Side-chain substitutions in a minibinder against a putative Oscillospiraceae regulator

Target sequence: MRLSEAELEIMEQIWKLERPVTAAELAGPLQQKGWKPTTLLTFLARMAAKGALKVEKRGKQNVYTACVSSEQYRAAEAQELLTRLYSGNVKSMVAALYDGNALSGDQLNELRDWLESR

Starting binder sequence: SALDEFFDEVEADPSGDTEHIMKMLELAEETGNEILVDVALEALGAEDEEELDKWYAKEKAKKKAQ

The target is a putative transcriptional regulator from Oscillospiraceae, possibly just one domain of it, and the binder is a helical protein of 66 residues. The site includes a target helix carrying T38, L41, T42, F43, A45, R46 and A48, the loop before it with W35 and K36, and a neighbouring region of strand and loop running from V55 to Y64. The starting binder lays its first and third helices against the target helix, and the third also reaches target Q61, N62 and Y64. Every structure and outcome here is computed, so nothing said about binding is a measurement.

Each mutant is built on, and compared with, the best design so far, which I call the current lead. Substitution positions always refer to the binder.

1. F to V at position 7. The modelled interaction gets much stronger. In the first helix, binder F7 rests on target T42 and R46, while V7 keeps both and adds target F43. The salt bridge to target R46 passes from binder D8 and E11 to D4, binder L3 settles against that arginine, and E11 loses its hydrogen bond to target S4. A compact hydrophobic side chain probably lets this helix seat better than a bulky ring does. This mutant becomes the current lead.

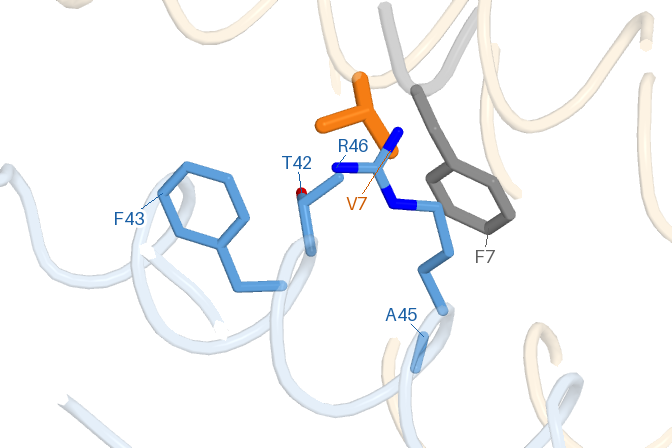
F to V at position 7 beside target T42, F43, A45 and R46, with the old side chain in gray, the new one in orange and target residues in blue. In every panel, a dashed line is a polar contact in that particular model; the discussion ignores those that don't recur across predictions.

2. P to N at position 14 and M to L at position 22. Together they strengthen the modelled interaction. In the loop after the first helix, binder P14 lies against target K36, whereas N14 hydrogen bonds to it through its backbone, where asparagine has an NH that proline lacks. Binder H20 also gains packing and a hydrogen bond with target T38. Position 22, in the second helix, has no lasting target contact either way. That makes the loop the likelier source of the gain, though the substitutions are not tested apart. Both are carried forward.

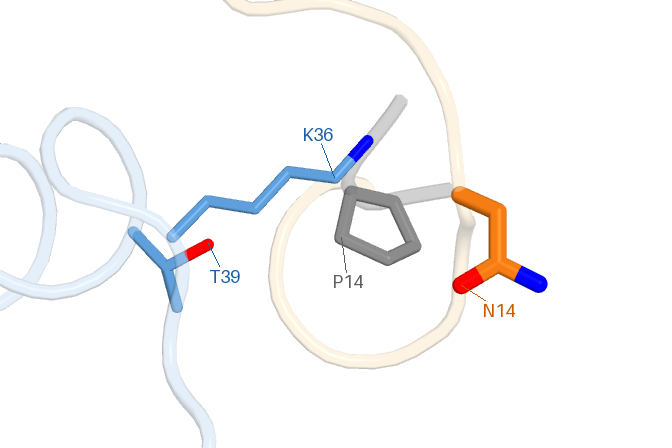
P to N at position 14, shown with target K36 and T39.

3. D to S at position 8 and N to D at position 33. The modelled interaction is much weaker. Binder D8 in the first helix only grazes target R46, and loop residue N33 only grazes target A49. Neither replacement keeps a regular contact, and binder I35 comes off target A45. Removing a negative charge near the arginine, or adding one near a nonpolar patch, could be costly, but such faint contacts do not really explain so large a drop.

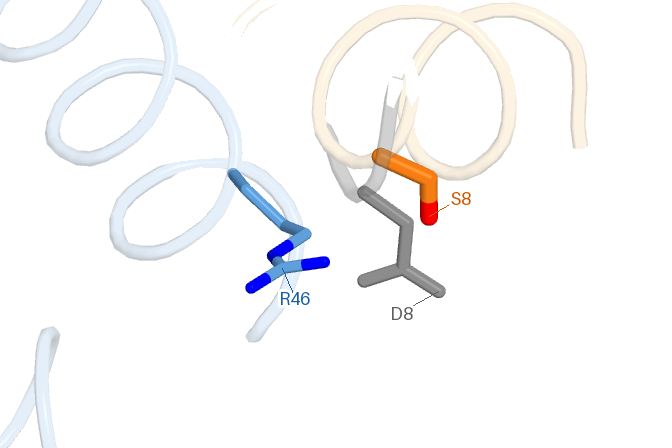
D to S at position 8, next to target R46.

4. L to V at position 3 and E to N at position 11. This pair greatly weakens the modelled interaction, and the binder can no longer be placed with confidence. In the current lead, binder L3 leans on target R46 and E11 on target F43. Both replacements are shorter, so the first helix may lose its reach at either end. Without a trustworthy structure, that remains a guess.

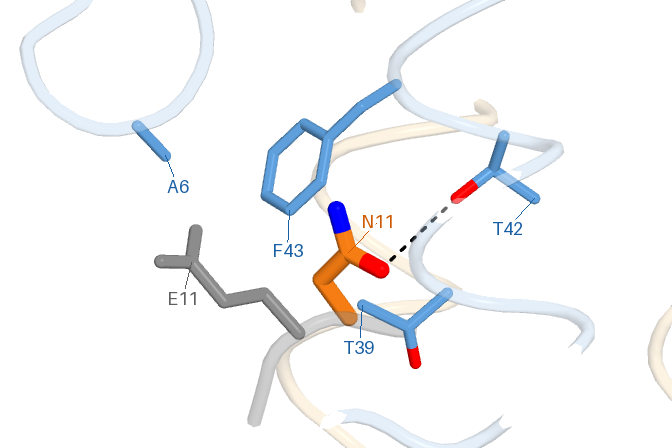
E to N at position 11, with target A6, T39, T42 and F43.

5. E to D at position 11 and I to F at position 21. The result is a far weaker modelled interaction with no reliable binding geometry. Aspartate keeps the charge of binder E11 but has less chain to lay against target F43. In the second helix, binder I21 sits on target T38, where a phenyl ring may be too large. Either substitution could be responsible.

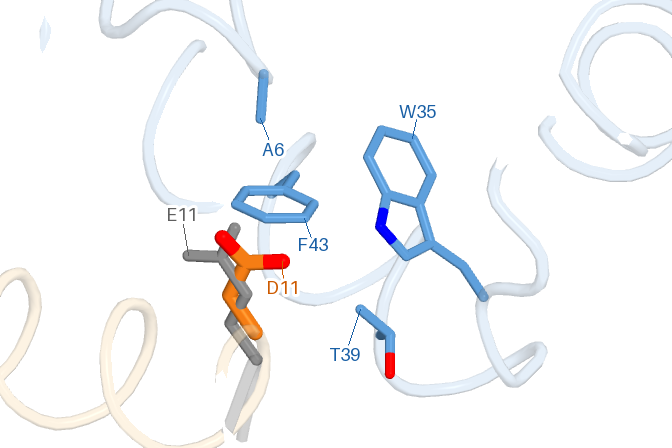
E to D at position 11 among target A6, W35, T39 and F43.

6. L to F at position 41 and E to P at position 42. The modelled interaction weakens sharply. In the third helix, binder L41 just brushes target K57 and K60, and F41 makes no persistent contact. Binder E42 has more to lose: it packs against target L41, Q61 and N62 and hydrogen bonds to N62 and Y64, while P42 merely skims target K60. Proline cannot make those side-chain bonds and tends to disrupt helices, so it is the main suspect, though not isolated. Elsewhere, binder N14 engages target G34, W35 and K36, as binder S15 lets go of K36 and D17 of T38.

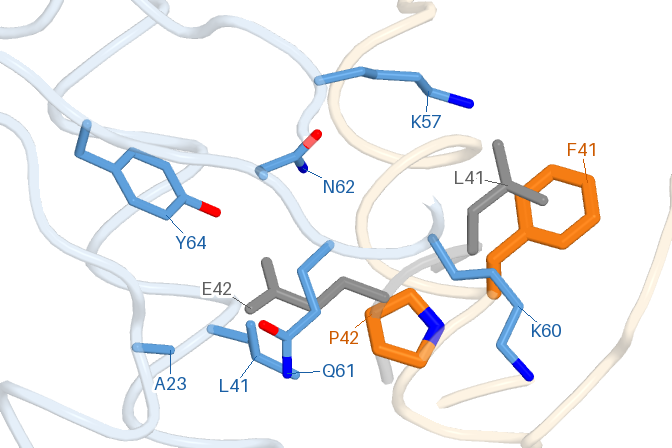
L to F at position 41 and E to P at position 42, with target residues including L41, K60, Q61, N62 and Y64.

7. E to Q at position 11. On its own, this makes the modelled interaction weaker. Binder Q11 lies against target F43 just as E11 does, so the contacts offer no explanation. The side chains are nearly the same size, which suggests that the negative charge matters, perhaps through longer-range attraction to target K36 and R46. Since the mutant with aspartate also does badly, charge may not be the only requirement.

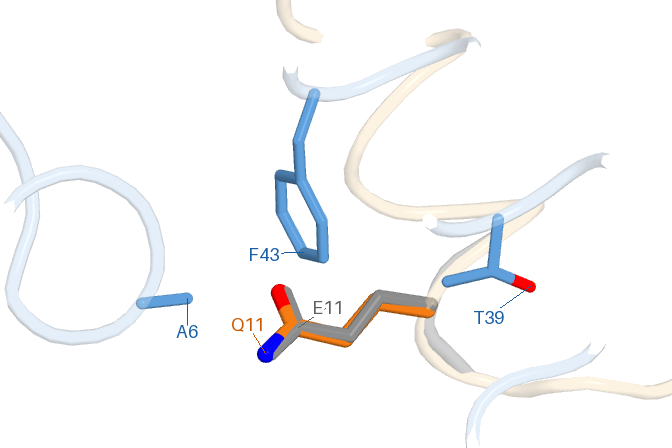
E to Q at position 11, near target A6, T39 and F43.

8. N to F at position 14 and M to L at position 24. The modelled interaction becomes much weaker. Binder N14 gives up its backbone hydrogen bond to target K36, and F14 rests on target T38 instead. In the second helix, M24 lightly touches target T38, L41 and T42, while L24 has no stable contact. The whole binder shifts: its D8 pairs with target R46, N33 bonds to the backbone of target A45 and I35 meets target V55, but S15 and D17 lose their hold on target K36 and T38. The ring may be pushing the loop out of place, although position 24 could contribute too.

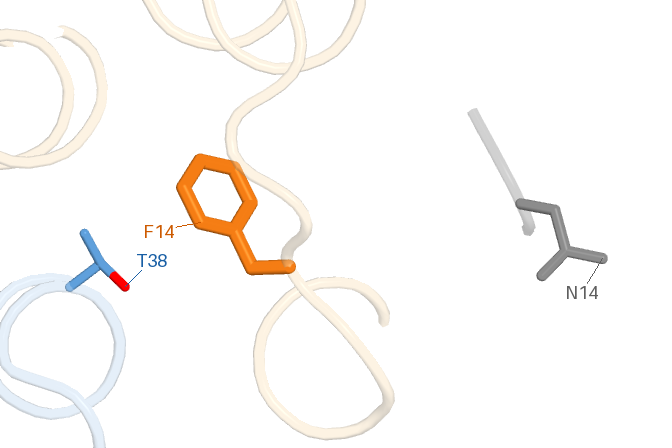
N to F at position 14 with target T38, the old binder laid onto the new pose.

9. K to R at position 23. The modelled interaction stays about the same. Neither side chain at this second-helix position holds on to the target, and the charge is preserved. The binder's loop does rearrange as in mutant 6, with N14 taking up target G34, W35 and K36 while S15 and D17 release their partners. The loop thus seems to have alternative arrangements of similar worth. The current lead keeps K23.

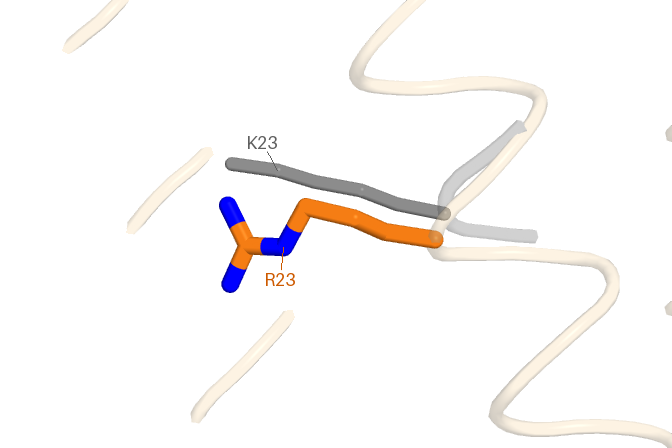
K to R at position 23, with no target residue close enough to be drawn.

10. M to L at position 24 and E to D at position 42. A much weaker modelled interaction follows, and the binder's placement becomes uncertain. Aspartate is one carbon shorter than binder E42 and may fail to reach target N62 and Y64. However, L24 also appears in mutant 8, so the light touch of binder M24 on the target helix may matter more than it looks.

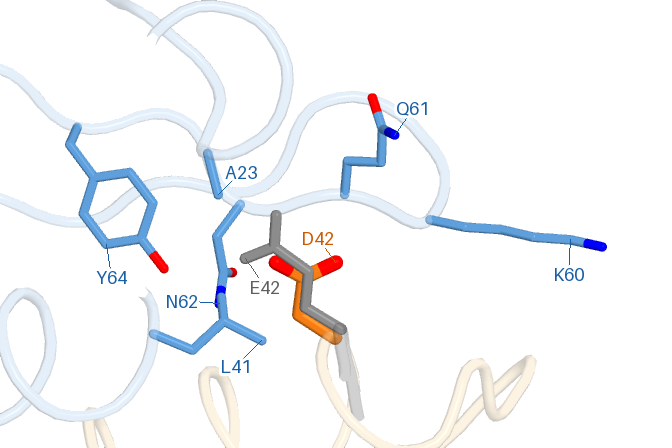
E to D at position 42, with target residues including L41, Q61, N62 and Y64.

11. H to E at position 20. The modelled interaction gets much weaker. Binder H20, in the second helix, packs against and hydrogen bonds to target T38. E20 does both and adds a salt bridge to target K36, so the contacts alone do not account for the loss. Possibly another carboxylate is unwelcome beside binder D17 and E19, or is costly to strip of water. An extra salt bridge does not guarantee a better design.

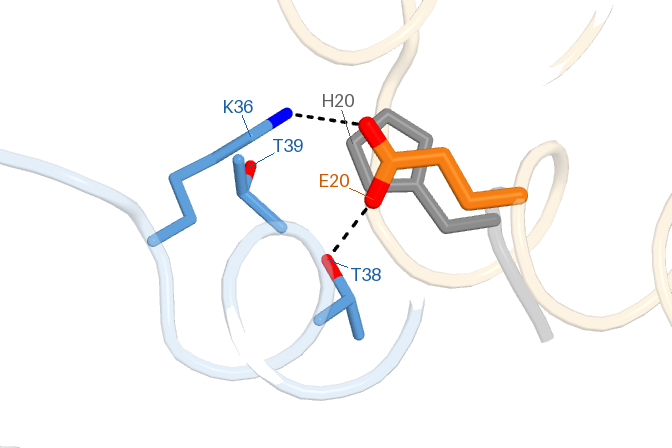
H to E at position 20, facing target K36, T38 and T39.

12. E to H at position 11 and D to L at position 17. The modelled interaction falls off steeply, leaving no dependable structure of the complex. Histidine removes the charge of binder E11 and changes its shape beside target F43. Leucine cannot supply the side-chain hydrogen bonding available to loop residue D17, which bonds to and rests on target T38. Because mutant 9 loses those D17 contacts harmlessly, their loss alone is unlikely to be the cause.

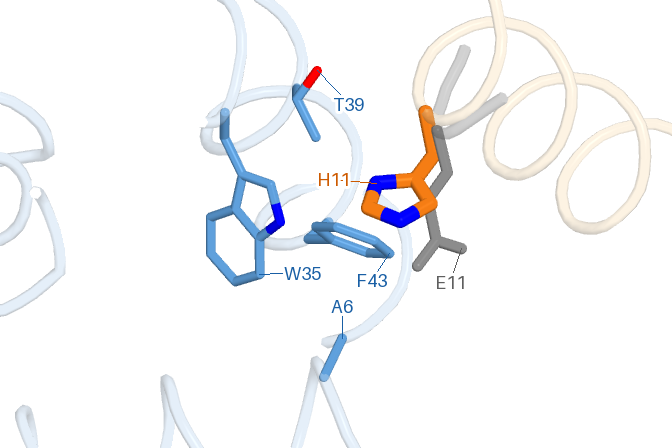
E to H at position 11, shown with target A6, W35, T39 and F43.

13. V to Q at position 10 and E to W at position 47. Here the modelled interaction is far weaker, with no convincing pose. Binder V10 in the first helix fits against target T39 and T42, and glutamine puts a longer, polar group there. Binder E47, in the loop after the third helix, packs and forms a salt bridge with target K60, an ion pair tryptophan cannot make. Both are plausible causes.

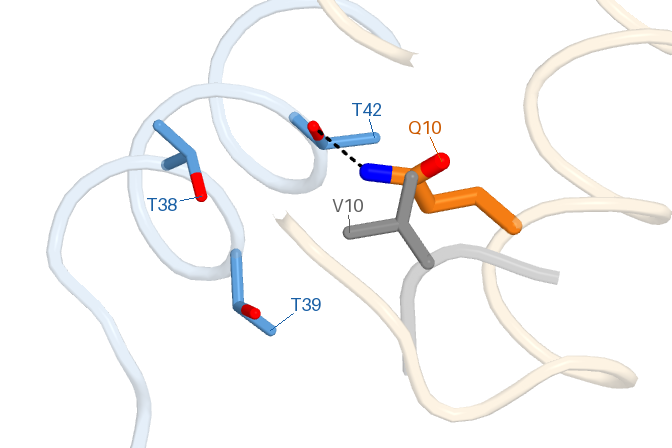
V to Q at position 10, against target T38, T39 and T42.

14. I to Q at position 21 and E to D at position 42. These substitutions leave the modelled interaction much weaker and the binding mode unresolved. Glutamine replaces the hydrophobic surface that binder I21 offers target T38, and aspartate shortens the reach toward target N62 and Y64. D42 has now fared badly with different partners, here and in mutant 10, which points to length mattering without proving it.

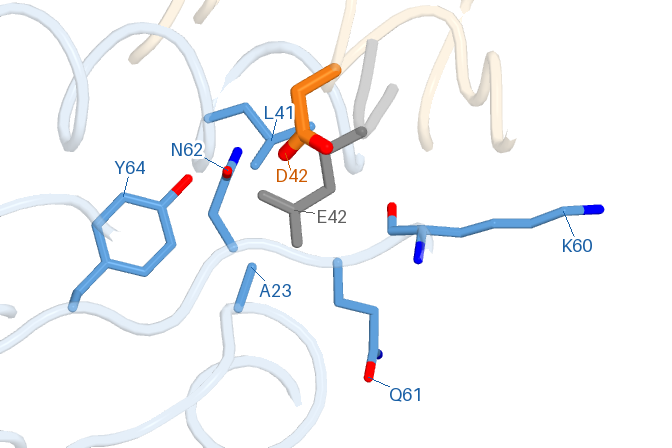
E to D at position 42 near target L41, Q61, N62 and Y64, the mutant laid onto the earlier design's pose.

15. M to Q at position 24 and E to F at position 42. The modelled interaction weakens greatly, and no confident placement emerges. Phenylalanine has no polar group to replace the hydrogen bonds from binder E42 to target N62 and Y64. Glutamine makes position 24 more polar where it approaches target T38, L41 and T42. The lost hydrogen bonds are the more obvious explanation, but the effects cannot be separated.

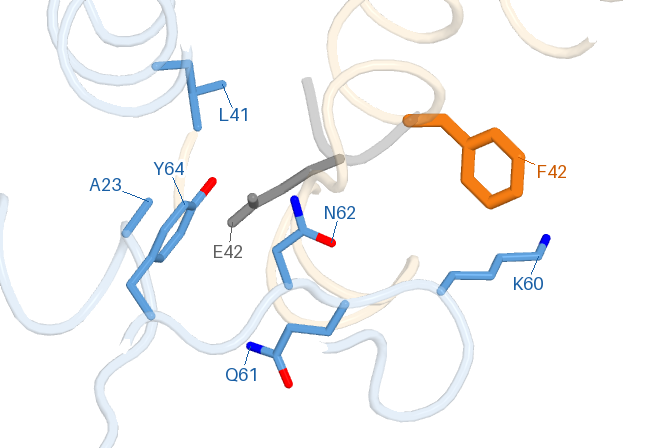
E to F at position 42, with target residues including L41, Q61, N62 and Y64.

16. E to S at position 19 and E to D at position 49. The modelled interaction gets stronger. Position 19, in the second helix, stays clear of the target with either residue. In the fourth helix, binder E49 has no lasting partner, but D49 forms a salt bridge with target K57, perhaps because the shorter chain positions its charge better. Binder N14 now hydrogen bonds to target T39 and the backbone of G34 and K36, while S15 and D17 disengage. A similar loop change brings no gain in mutant 9, so the salt bridge is an attractive explanation, though S19 may help too. Both substitutions enter the current lead.

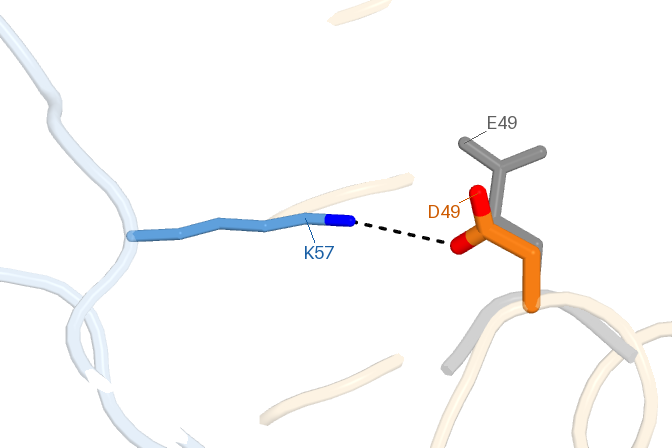
E to D at position 49, beside target K57.

17. E to Q at position 11 and I to V at position 35. The modelled interaction is much weaker. Binder Q11 still meets target F43. In the third helix, I35 rests on target A48, whereas the smaller V35 contacts A45 instead, and binder N14 gains packing with target K36. Q11 alone causes a more moderate loss in mutant 7, so trimming position 35 probably adds to the damage, although the current lead has changed since then.

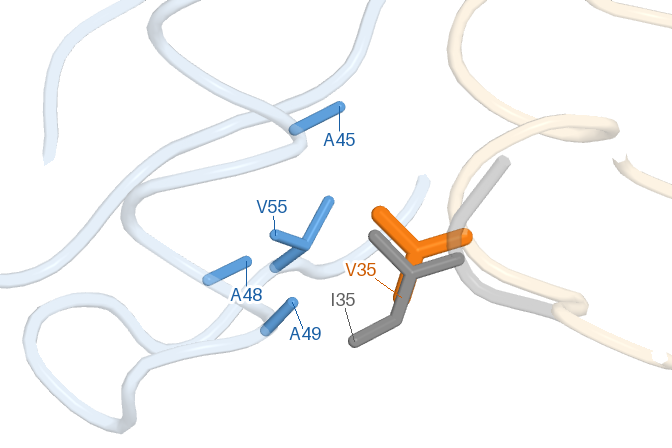
I to V at position 35, with target A45, A48, A49 and V55.

18. F to Y at position 6. This weakens the modelled interaction. Both rings pack against target T42 from the binder's first helix, so the contacts give no clear reason. The added hydroxyl gains no hydrogen bond to the target and may be awkward in a partly buried spot. The current lead keeps F6.

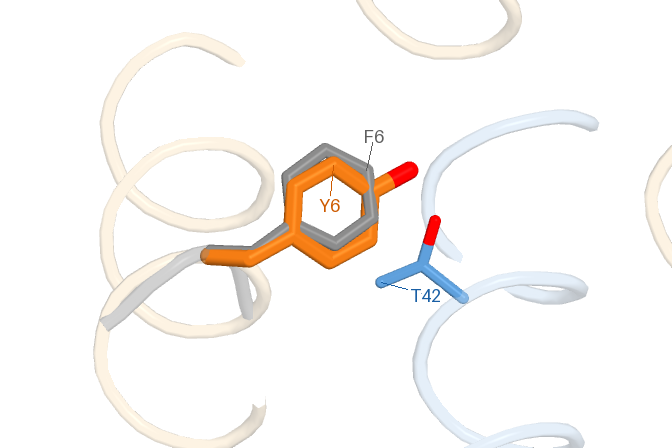
F to Y at position 6, next to target T42.

The best design overall is mutant 16, which differs from the start by V7, N14, S19, L22 and D49. Its modelled interaction is much stronger than the starting binder's, and its interface is predicted with confidence.

Final binder sequence: SALDEFVDEVEADNSGDTSHILKMLELAEETGNEILVDVALEALGAEDDEELDKWYAKEKAKKKAQ

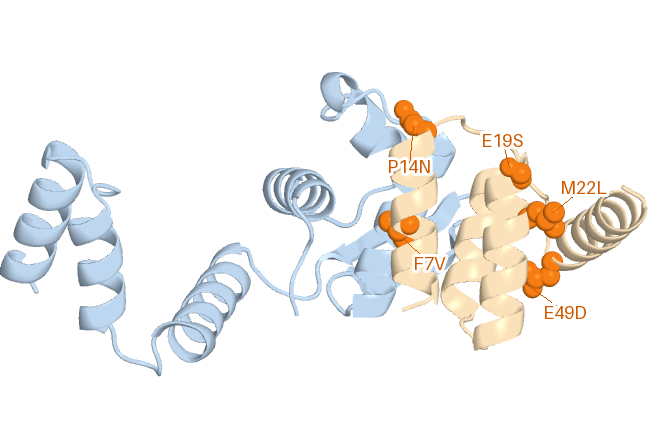
The whole final complex, with the target in pale blue, the binder in pale orange and side chains that differ from the start as orange spheres.

Against the target helix, the predictions favor closely fitted hydrophobic side chains. The clearest case is valine rather than phenylalanine at binder position 7, facing target T42, F43 and R46. Binder L3, F6, V10, I21, I35 and V39 supply further packing, and D4 pairs with target R46. Phenylalanine is preferred to tyrosine at position 6, glutamate to glutamine at position 11, and histidine to glutamate at position 20.

Toward the target's loops and strands, the predictions favor polar groups with suitable reach. Binder N14 bonds to target G34, K36 and T39, and E42 to target N62 and Y64. Binder D38 and D49 pair with target K57, and E47 with target K60. Much of the support here comes from paired substitutions or from contacts alone, so it is less certain for any single residue.

The predictions argue against shortening or neutralizing binder E11, replacing E42 with a shorter or nonpolar residue, putting an aromatic ring at position 14, or disturbing the packing at positions 10, 21, 24 and 35. They also caution against adding a charge simply because an opposite one lies nearby.